Researcher: Two sequences first. The target is a Caspase family p20 domain-containing protein from Tetrapoda, possibly one domain of it: ASRPHLSTNRAVIIVNYEFCSRTEPLQPRKGAKREADKLFKALSKLNYAVKLYYDQAAKDIEEIYQQESREEHGDCFVSILSSHGEEGAIYDCWGELVKLTRIFQMLSPQRCPVLAGKPKIFFIQREA
The starting binder is an 86-residue minibinder: LDSLNDIFVIDLEKLIRRYRNNRDAGDEELKILAEIEELLKSGGPSEPAYEEIKKLMSIVIDIMLDQRRDRRRDDRALKRLRRDRD

Backbone model:
Amino acid sequence: ASRPHLSTNRAVIIVNYEFCSRTEPLQPRKGAKREADKLFKALSKLNYAVKLYYDQAAKDIEEIYQQESREEHGDCFVSILSSHGEEGAIYDCWGELVKLTRIFQMLSPQRCPVLAGKPKIFFIQREA
Amino acid sequence: LDSLNDIFVIDLEKLIRRYRNNRDAGDEELKILAEIEELLKSGGPSEPAYEEIKKLMSIVIDIMLDQRRDRRRDDRALKRLRRDRD
Repeated sequence: ASRPHLSTNRAVIIVNYEFCSRTEPLQPRKGAKREADKLFKALSKLNYAVKLYYDQAAKDIEEIYQQESREEHGDCFVSILSSHGEEGAIYDCWGELVKLTRIFQMLSPQRCPVLAGKPKIFFIQREA
Repeated sequence: LDSLNDIFVIDLEKLIRRYRNNRDAGDEELKILAEIEELLKSGGPSEPAYEEIKKLMSIVIDIMLDQRRDRRRDDRALKRLRRDRD
């Protein structure tokens, strides 16, 4: 074949940072957007197909990973989740908790066979 | 670190706190890398994937540390400029 198939590694960055007047005890996360933007650039330079999402609601976070479970993938999958959080969970942009196990379930071998046996690496930043 | 279904969870808040306190941050990173290496040995093309993950961890940690250092430097510079106006 004249064009070998090279699967591109994919990355997802979600940064919930605004936490303004709607979320009361959860404070704005100063510098988090700038950190996420730098991470987007760095992973892009490493030839990852990178998707960057800001201030997402719980339903949209779950849908992001559901969509990734339907994509073609390379040798690994990388995700950075940056928000306020608690043990085992992150807050969405409205101050609702999203369990990390819900997110991981969407990338299980059953739901995402393309990534079965391949590393799925999550970098989790959970500010109190 | 959760390695079930080849999922690796890296707690950035914990790692950055250790680096900030000049404690066993390198040891924690090495533990995570060792766990990834063990998983990759059992699963397939281990050497190139392991080196890629190692590179990713270093880049992510450096960005997180540099961003926090830059903020602290900027805050100190602002305080110095305010004092000098007195």
Where on the target does it sit?

Modeller: Along an exposed strand edge and the helix beside it. Binder strand 1, residues 7 to 11, pairs backbone to backbone with target Lys120, Phe122 and Ile124. Binder helix 3 lies over target Leu39, Leu46, Tyr48 and Phe123. At the rim, binder Asp11 forms a salt bridge with target Arg126, and binder Glu52 hydrogen-bonds to target Tyr48. All of this is modelled: the structures and the verdicts on binding alike come from computation, not from experiment.

Researcher: Take helix 3 first. Ala49 has no steady target contact, and Met57 lies on target Phe123. Is predicted binding better after Ala49→Met plus Met57→Ser, or not?

Modeller: Better, yes, by prediction, so this mutant becomes the parent. Met49 now reaches target Asp75 and Cys76, probably because it is longer than alanine. Ser57 still touches Phe123. Elsewhere, binder Lys14 gains a salt bridge with target Glu87, while Leu12 loses its side-chain packing. The two substitutions came together, so neither can be credited alone.

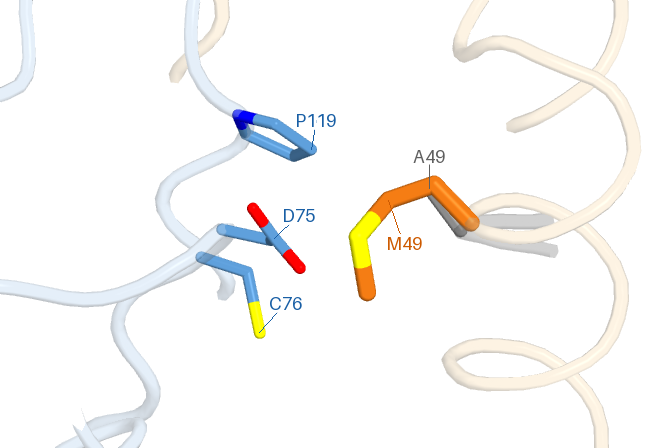
Ala49→Met on the binder, with the old side chain in gray, the new one in orange and target Asp75, Cys76 and Pro119 in blue. Dashes in these pictures mark polar contacts in a single prediction; some don't hold up in repeat predictions, and the text doesn't count them.

Researcher: Now strand 1. Phe8 packs on target Pro119 and Ile121, and Ile10 on Phe123. Are Phe8→Leu and Ile10→Val together expected to be affinity-enhancing or affinity-reducing?

Modeller: Expected to be neither, so the parent stays. Leu8 lets go of Pro119 but keeps Ile121, and Val10 still covers Phe123. Both keep their backbone hydrogen bonds to the target strand. The likely reading is that a slightly smaller greasy side chain is enough at these positions.

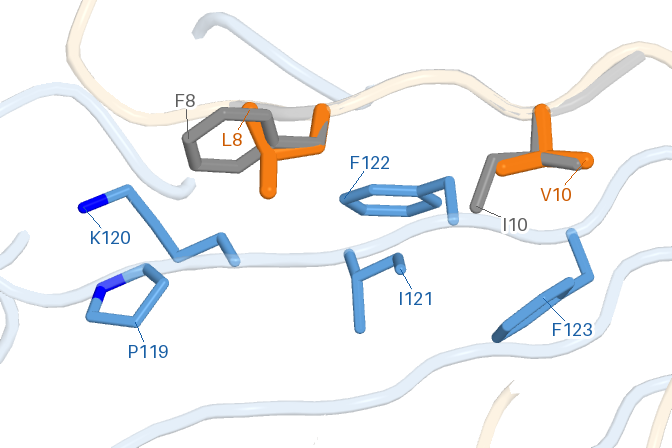
Phe8→Leu and Ile10→Val, beside target Pro119, Lys120, Ile121, Phe122 and Phe123.

Researcher: We are deciding which mutants to keep. Should the one with Glu52→Ala, Ile59→Tyr and Met64→Ile, all in helix 3, be predicted to bind worse than the parent?

Modeller: Yes, far worse in the predictions. Ala52 cannot make the hydrogen bond that Glu52 made to target Tyr48, which may be part of the cost. Tyr59 keeps Leu46 and adds Ala42, but Ile64 only grazes Glu35 and Gln125. Nearby, binder Leu56 loses Tyr48 and Val60 loses Ile80. The trio doesn't show which substitution matters most.

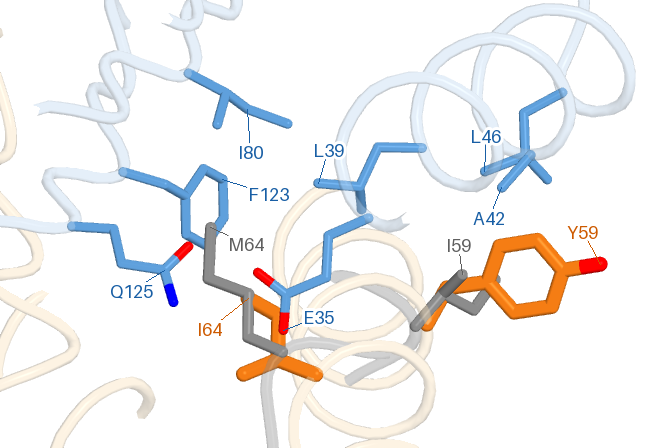
Met64→Ile and Ile59→Tyr, with target Glu35, Leu39, Ala42, Leu46, Ile80, Phe123 and Gln125.

Researcher: Does combining Asp11→Glu at the end of strand 1 with Glu52→Phe and Ile59→Trp in helix 3 make this a better binder, as modelled?

Modeller: No, a much worse one by prediction. Glu11 keeps the salt bridge with target Arg126. Phe52 gives up the hydrogen bond to Tyr48 for packing on Cys76 and Ile121, and Trp59 spreads over Ala42, Leu43 and Leu46. Meanwhile binder Met49 loses Asp75 and Cys76. The added aromatic bulk may crowd helix 3, though the contacts gained elsewhere leave the size of the drop partly unexplained.

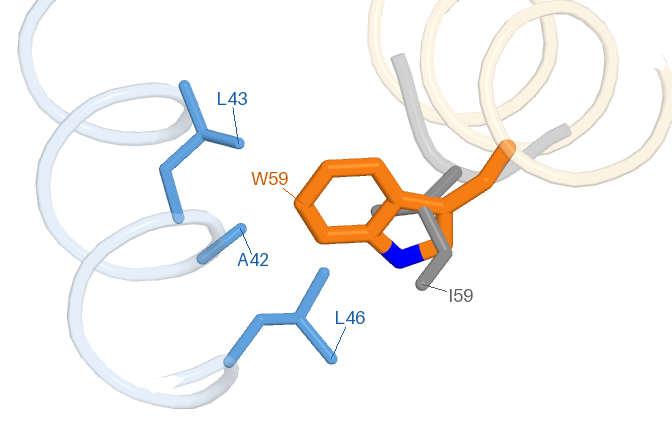
Ile59→Trp, facing target Ala42, Leu43 and Leu46.

Researcher: Asn5, in the loop before strand 1, packs on target Pro109, and its backbone hydrogen-bonds to Lys120. Do Asn5→Pro and Ile10→Val make the binder stickier to the target in the model?

Modeller: No, about equally sticky by prediction, and the parent is kept. Pro5 still packs on Pro109 but loses the backbone hydrogen bond, which therefore looks dispensable in this pairing. Val10 again keeps both its backbone pairing and its hold on Phe123.

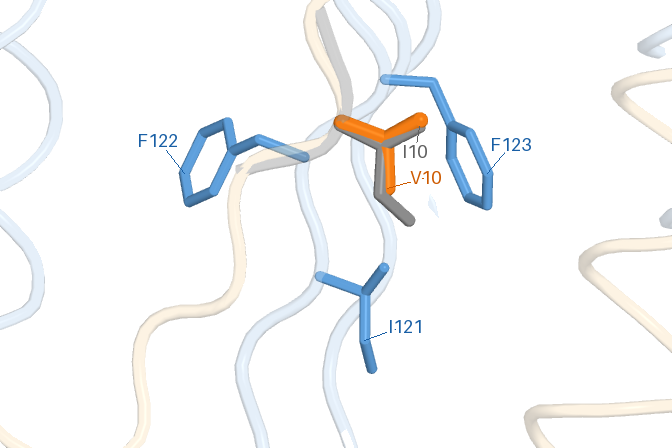
Ile10→Val, against target Ile121, Phe122 and Phe123.

Researcher: Next, a loop, a strand and a helix at once: Asp6→Ser, Phe8→Trp and Met64→Lys. Does that weaken predicted binding?

Modeller: Yes, it does, and by a large margin in the predictions. Ser6 loses its packing on target Gly117, and Trp8 loses Pro119 while keeping Ile121. Lys64 actually gains a salt bridge with target Glu35 and a hydrogen bond to Gln125. Against that, binder Ile53, Leu56 and Val60 each lose a target contact. Tryptophan's size may disturb its surroundings, but the three changes cannot be separated.

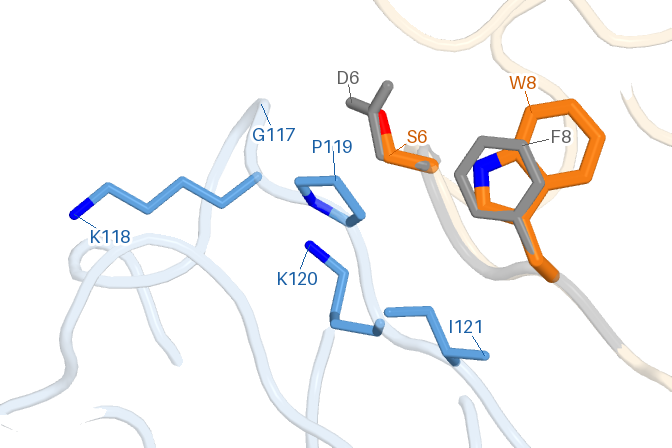
Phe8→Trp and Asp6→Ser, near target Gly117, Lys118, Pro119, Lys120 and Ile121.

Researcher: Is predicted binding better after Glu52→Trp and Ser57→Phe, two aromatics on helix 3, or not?

Modeller: Not. It's far worse by prediction. Trp52 packs on target Asn9, Leu46 and Tyr48 in place of the hydrogen bond, and Phe57 adds Ile121 to Phe123. But binder Phe8 loses Ile121, and Lys14 loses its salt bridge with Glu87. Perhaps the larger rings gain surface at their neighbours' expense.

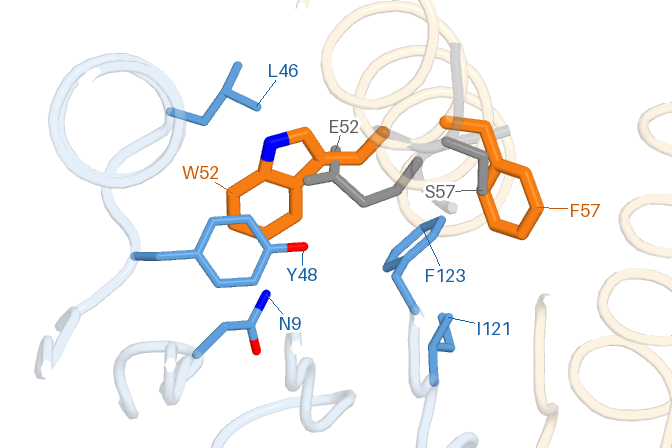
Glu52→Trp and Ser57→Phe, with target Asn9, Leu46, Tyr48, Ile121 and Phe123.

Researcher: Ile7 lies on target Phe104, Lys120 and Phe122, while Pro45, in a loop, only brushes Pro119. Is the set Ile7→Met, Phe8→Leu and Pro45→Ile expected to be affinity-enhancing or affinity-reducing?

Modeller: Expected to be enhancing, so this mutant is the new parent. Met7 keeps all three of its contacts. Leu8 gives up Pro119 but holds Ile121 and its backbone pairing. Ile45 now packs firmly on Pro119, perhaps making up for what Leu8 releases. The gain belongs to the set, since no mutant isolates any one of the three.

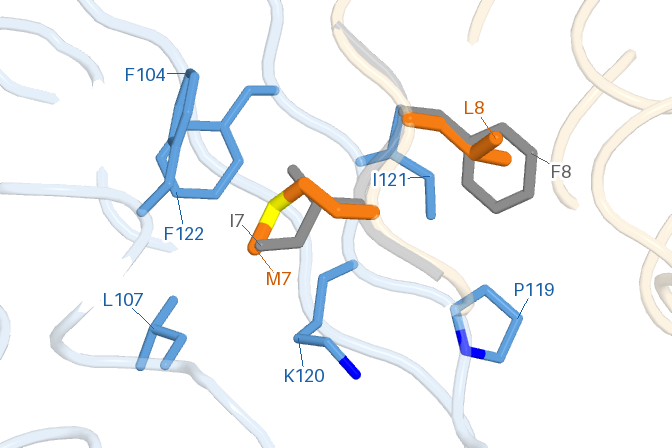
Phe8→Leu and Ile7→Met, around target Phe104, Leu107, Pro119, Lys120, Ile121 and Phe122.

Researcher: For the keep-or-drop list, should Leu4→Asp with Asp6→Thr, both in the loop before strand 1, be predicted to bind worse than the parent?

Modeller: No, about the same by prediction, so the parent stands. Asp4 merely grazes target Pro109 and Gly117, much as Leu4 grazed Pro109. Thr6 loses the side-chain hydrogen bond to the backbone of Gly117 but gains others to Lys118 and Lys120. Being polar too, threonine can plausibly stand in for aspartate.

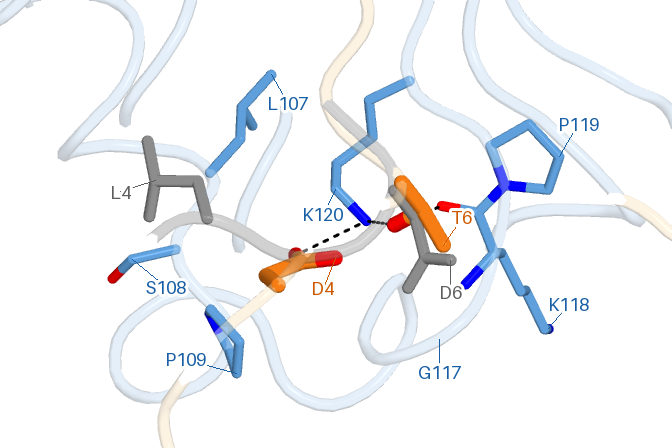
Asp6→Thr and Leu4→Asp, by target Leu107, Ser108, Pro109, Gly117, Lys118, Pro119 and Lys120.

Researcher: Does reversing two charges on helix 3, Glu52→Arg and Arg71→Glu, make this a better binder in the predictions?

Modeller: No, it's predicted to be no different, and the parent is unchanged. Arg52 loses the hydrogen bond to target Tyr48 but forms a salt bridge with Asp75. Glu71 loses the salt bridge that Arg71 made with target Glu127. One ion pair gained and one lost may roughly cancel.

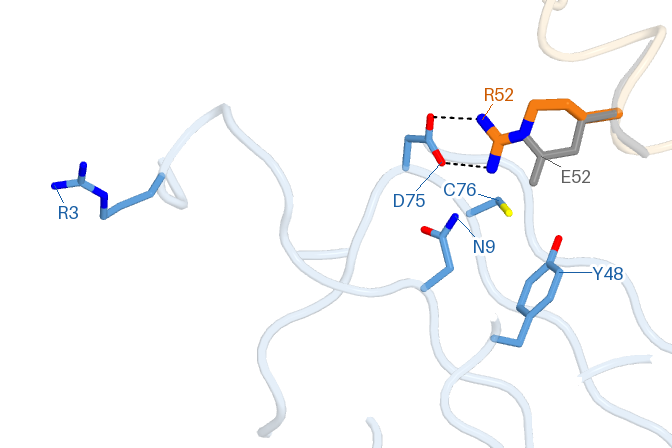
Glu52→Arg, near target Arg3, Asn9, Tyr48, Asp75 and Cys76.

Researcher: Do Leu4→Phe, Gln67→Glu and the binder's own Asp75→Phe make it stickier to the target, as predicted?

Modeller: No, about equally sticky by prediction, so nothing carries forward. Glu67 forms salt bridges with target Arg34 and Lys38, but it also sits against Glu35, whose like charge may blunt the benefit. Phe4 loses the faint touch on Pro109, and binder residue 75 has no steady contact before or after.

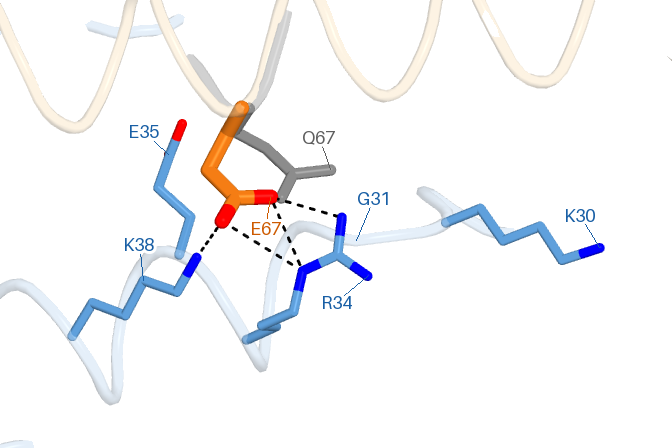
Gln67→Glu, among target Lys30, Gly31, Arg34, Glu35 and Lys38.

Researcher: Val60 packs on target Leu39, Ile80 and Phe123. Does Glu52→Leu with Val60→Leu weaken predicted binding?

Modeller: Yes, it does, severely in the predictions. Leu52 only skims Tyr48, Cys76 and Ile121, and it cannot replace the hydrogen bond. Leu60 keeps Leu39 and Phe123 but loses Ile80. Binder Lys14 also loses its salt bridge with Glu87. The two substitutions share the blame.

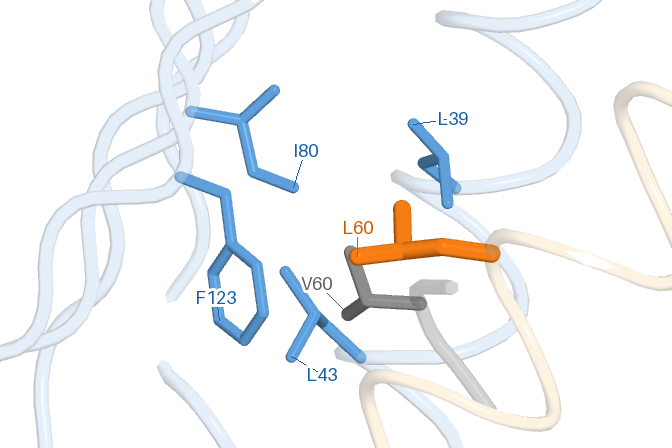
Val60→Leu, against target Leu39, Leu43, Ile80 and Phe123.

Researcher: At the start of helix 1, Leu12 pairs through its backbone with target Ile124, and Lys14 holds Glu87. Is predicted binding better after Leu12→Tyr and Lys14→Ala, or not?

Modeller: Not. It's predicted to be worse. Tyr12 keeps the backbone pairing and adds packing on Gln125. Ala14 has no charge to offer Glu87, so that salt bridge goes, which may be costly. Binder Arg71 loses its salt bridge with Glu127 too.

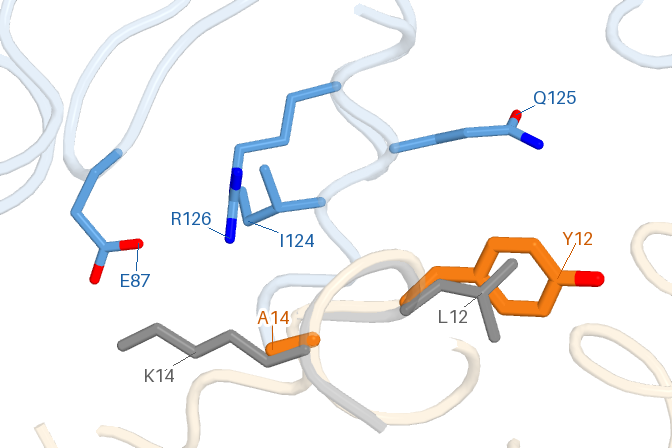
Leu12→Tyr and Lys14→Ala, with target Glu87, Ile124, Gln125 and Arg126.

Researcher: Is Leu12→Tyr, now with Glu52→Gly and Ile59→Leu, expected to be affinity-enhancing or affinity-reducing?

Modeller: Expected to be strongly reducing. Tyr12 behaves as before. Gly52, with no side chain to hydrogen-bond to Tyr48, has no steady contact left, a likely part of the loss. Leu59 trades target Leu46 for Ala42.

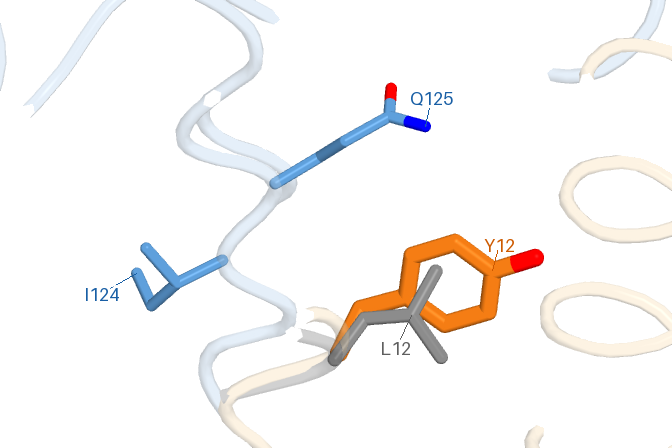
Leu12→Tyr, beside target Ile124 and Gln125.

Researcher: Would you drop the mutant with Met49→Ile and Leu78→Phe, both on helix 3, as predicted to bind worse than the parent?

Modeller: It's not predicted to be worse, just about the same, so the parent remains. Ile49 keeps target Asp75 but loses Cys76. Phe78 loses only a faint touch on Lys30. Isoleucine probably has enough bulk to do most of methionine's work here.

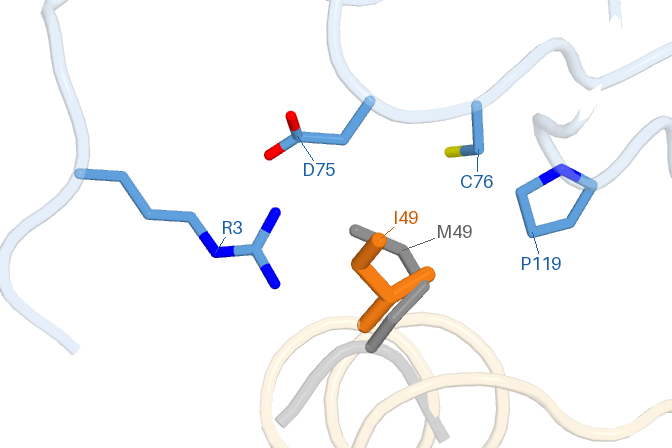
Met49→Ile, near target Arg3, Asp75, Cys76 and Pro119.

Researcher: Do Ile10→Val, Ile59→Ala and Gln67→Gly make it a better binder in the model?

Modeller: No, predicted to be no different, and the parent holds. Val10 keeps its contacts once more. Ala59 loses target Leu46, and Gly67 barely meets Glu35. New packing by binder Asp11, Met64 and Arg71 may offset those losses.

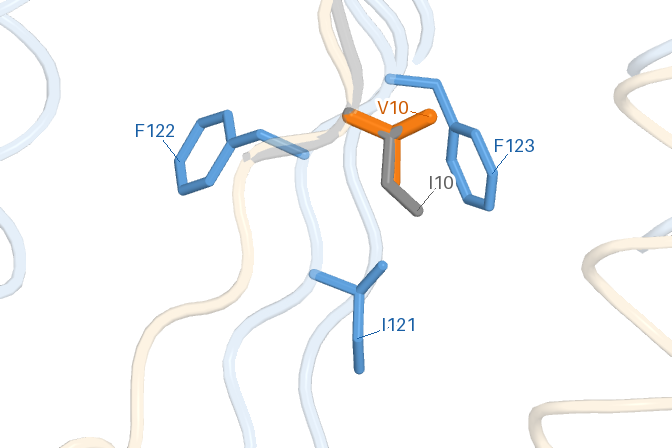
Ile10→Val, facing target Ile121, Phe122 and Phe123.

Researcher: Do Asn5→Gln, Lys14→Met and Ile59→Met make the binder stickier, as predicted?

Modeller: No, less sticky by prediction. Met59 gains target Ala42 and Leu43 while keeping Leu46, yet uncharged Met14 loses the salt bridge with Glu87, a plausible reason for the drop. Gln5 loses a weak touch on Lys120, and binder Ile61 comes off Phe123.

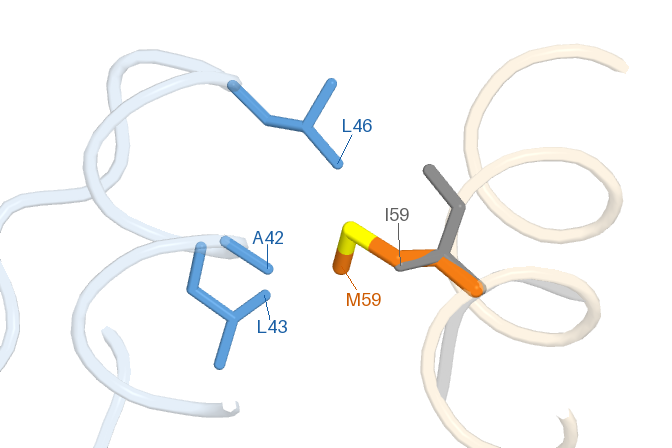
Ile59→Met, over target Ala42, Leu43 and Leu46.

Researcher: Ile53 packs on target Pro119 and Ile121. Does Asp11→Gly with Ile53→Thr and Val60→Ala weaken predicted binding?

Modeller: Yes, it does, and heavily in the predictions. Gly11 loses the salt bridge with target Arg126, though binder Glu13 picks one up. Thr53 only grazes Ile121 and Phe123, and Ala60 only Leu39. Three smaller side chains probably leave the interface underfilled, but their shares can't be told apart.

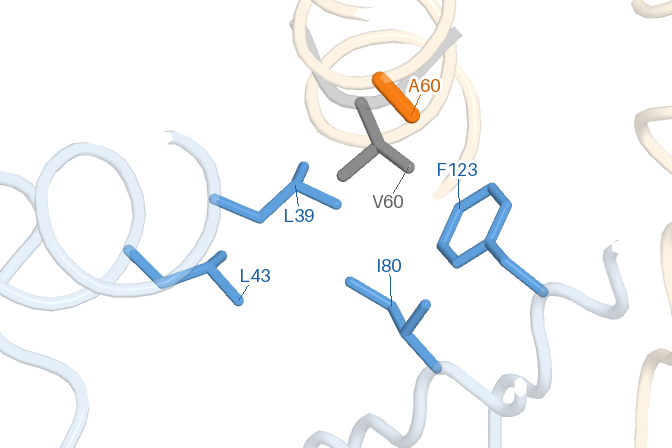
Val60→Ala, with target Leu39, Leu43, Ile80 and Phe123.

Researcher: Which design comes out on top?

Modeller: The parent carrying Ala49→Met, Met57→Ser, Ile7→Met, Phe8→Leu and Pro45→Ile, predicted to bind far better than the starting design: LDSLNDMLVIDLEKLIRRYRNNRDAGDEELKILAEIEELLKSGGISEPMYEEIKKLSSIVIDIMLDQRRDRRRDDRALKRLRRDRD

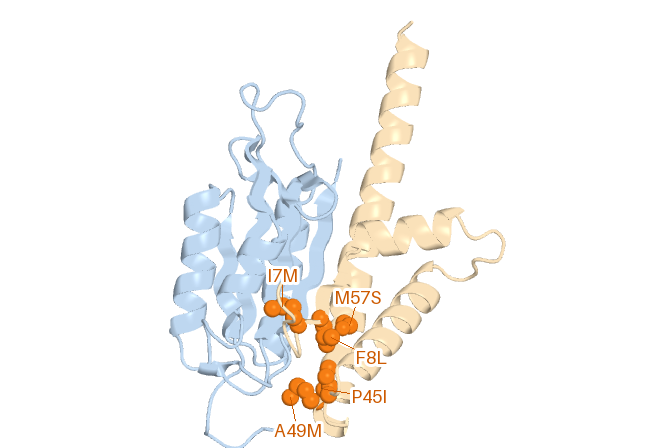
The whole final complex, with the target in pale blue, the binder in pale orange and the side chains that differ from the start as orange spheres.

Researcher: So what does this target want from a binder?

Modeller: The predictions favor a strand that pairs with target Lys120, Phe122 and Ile124, carrying medium-sized greasy side chains. Leucine serves at 8 and valine at 10, while Trp8 appears only in a failing trio. In helix 3, they favor Val60 over Leu39, Ile80 and Phe123, since leucine and alanine there both sit in far weaker mutants. Ile53 is best kept too, on thinner evidence. Position 49 suits methionine or isoleucine.

At position 52, keep a side chain that can make a polar contact: glutamate for Tyr48, or arginine for Asp75. Alanine, glycine, leucine, phenylalanine and tryptophan all fall in far weaker mutants, though always with company. Keep Lys14 for Glu87, as both uncharged replacements come with losses, and keep Asp11 for Arg126. Avoid adding aromatic bulk at 57 or 59 just to gain contacts. Positions 4 and 67 look forgiving, so they are freer to vary.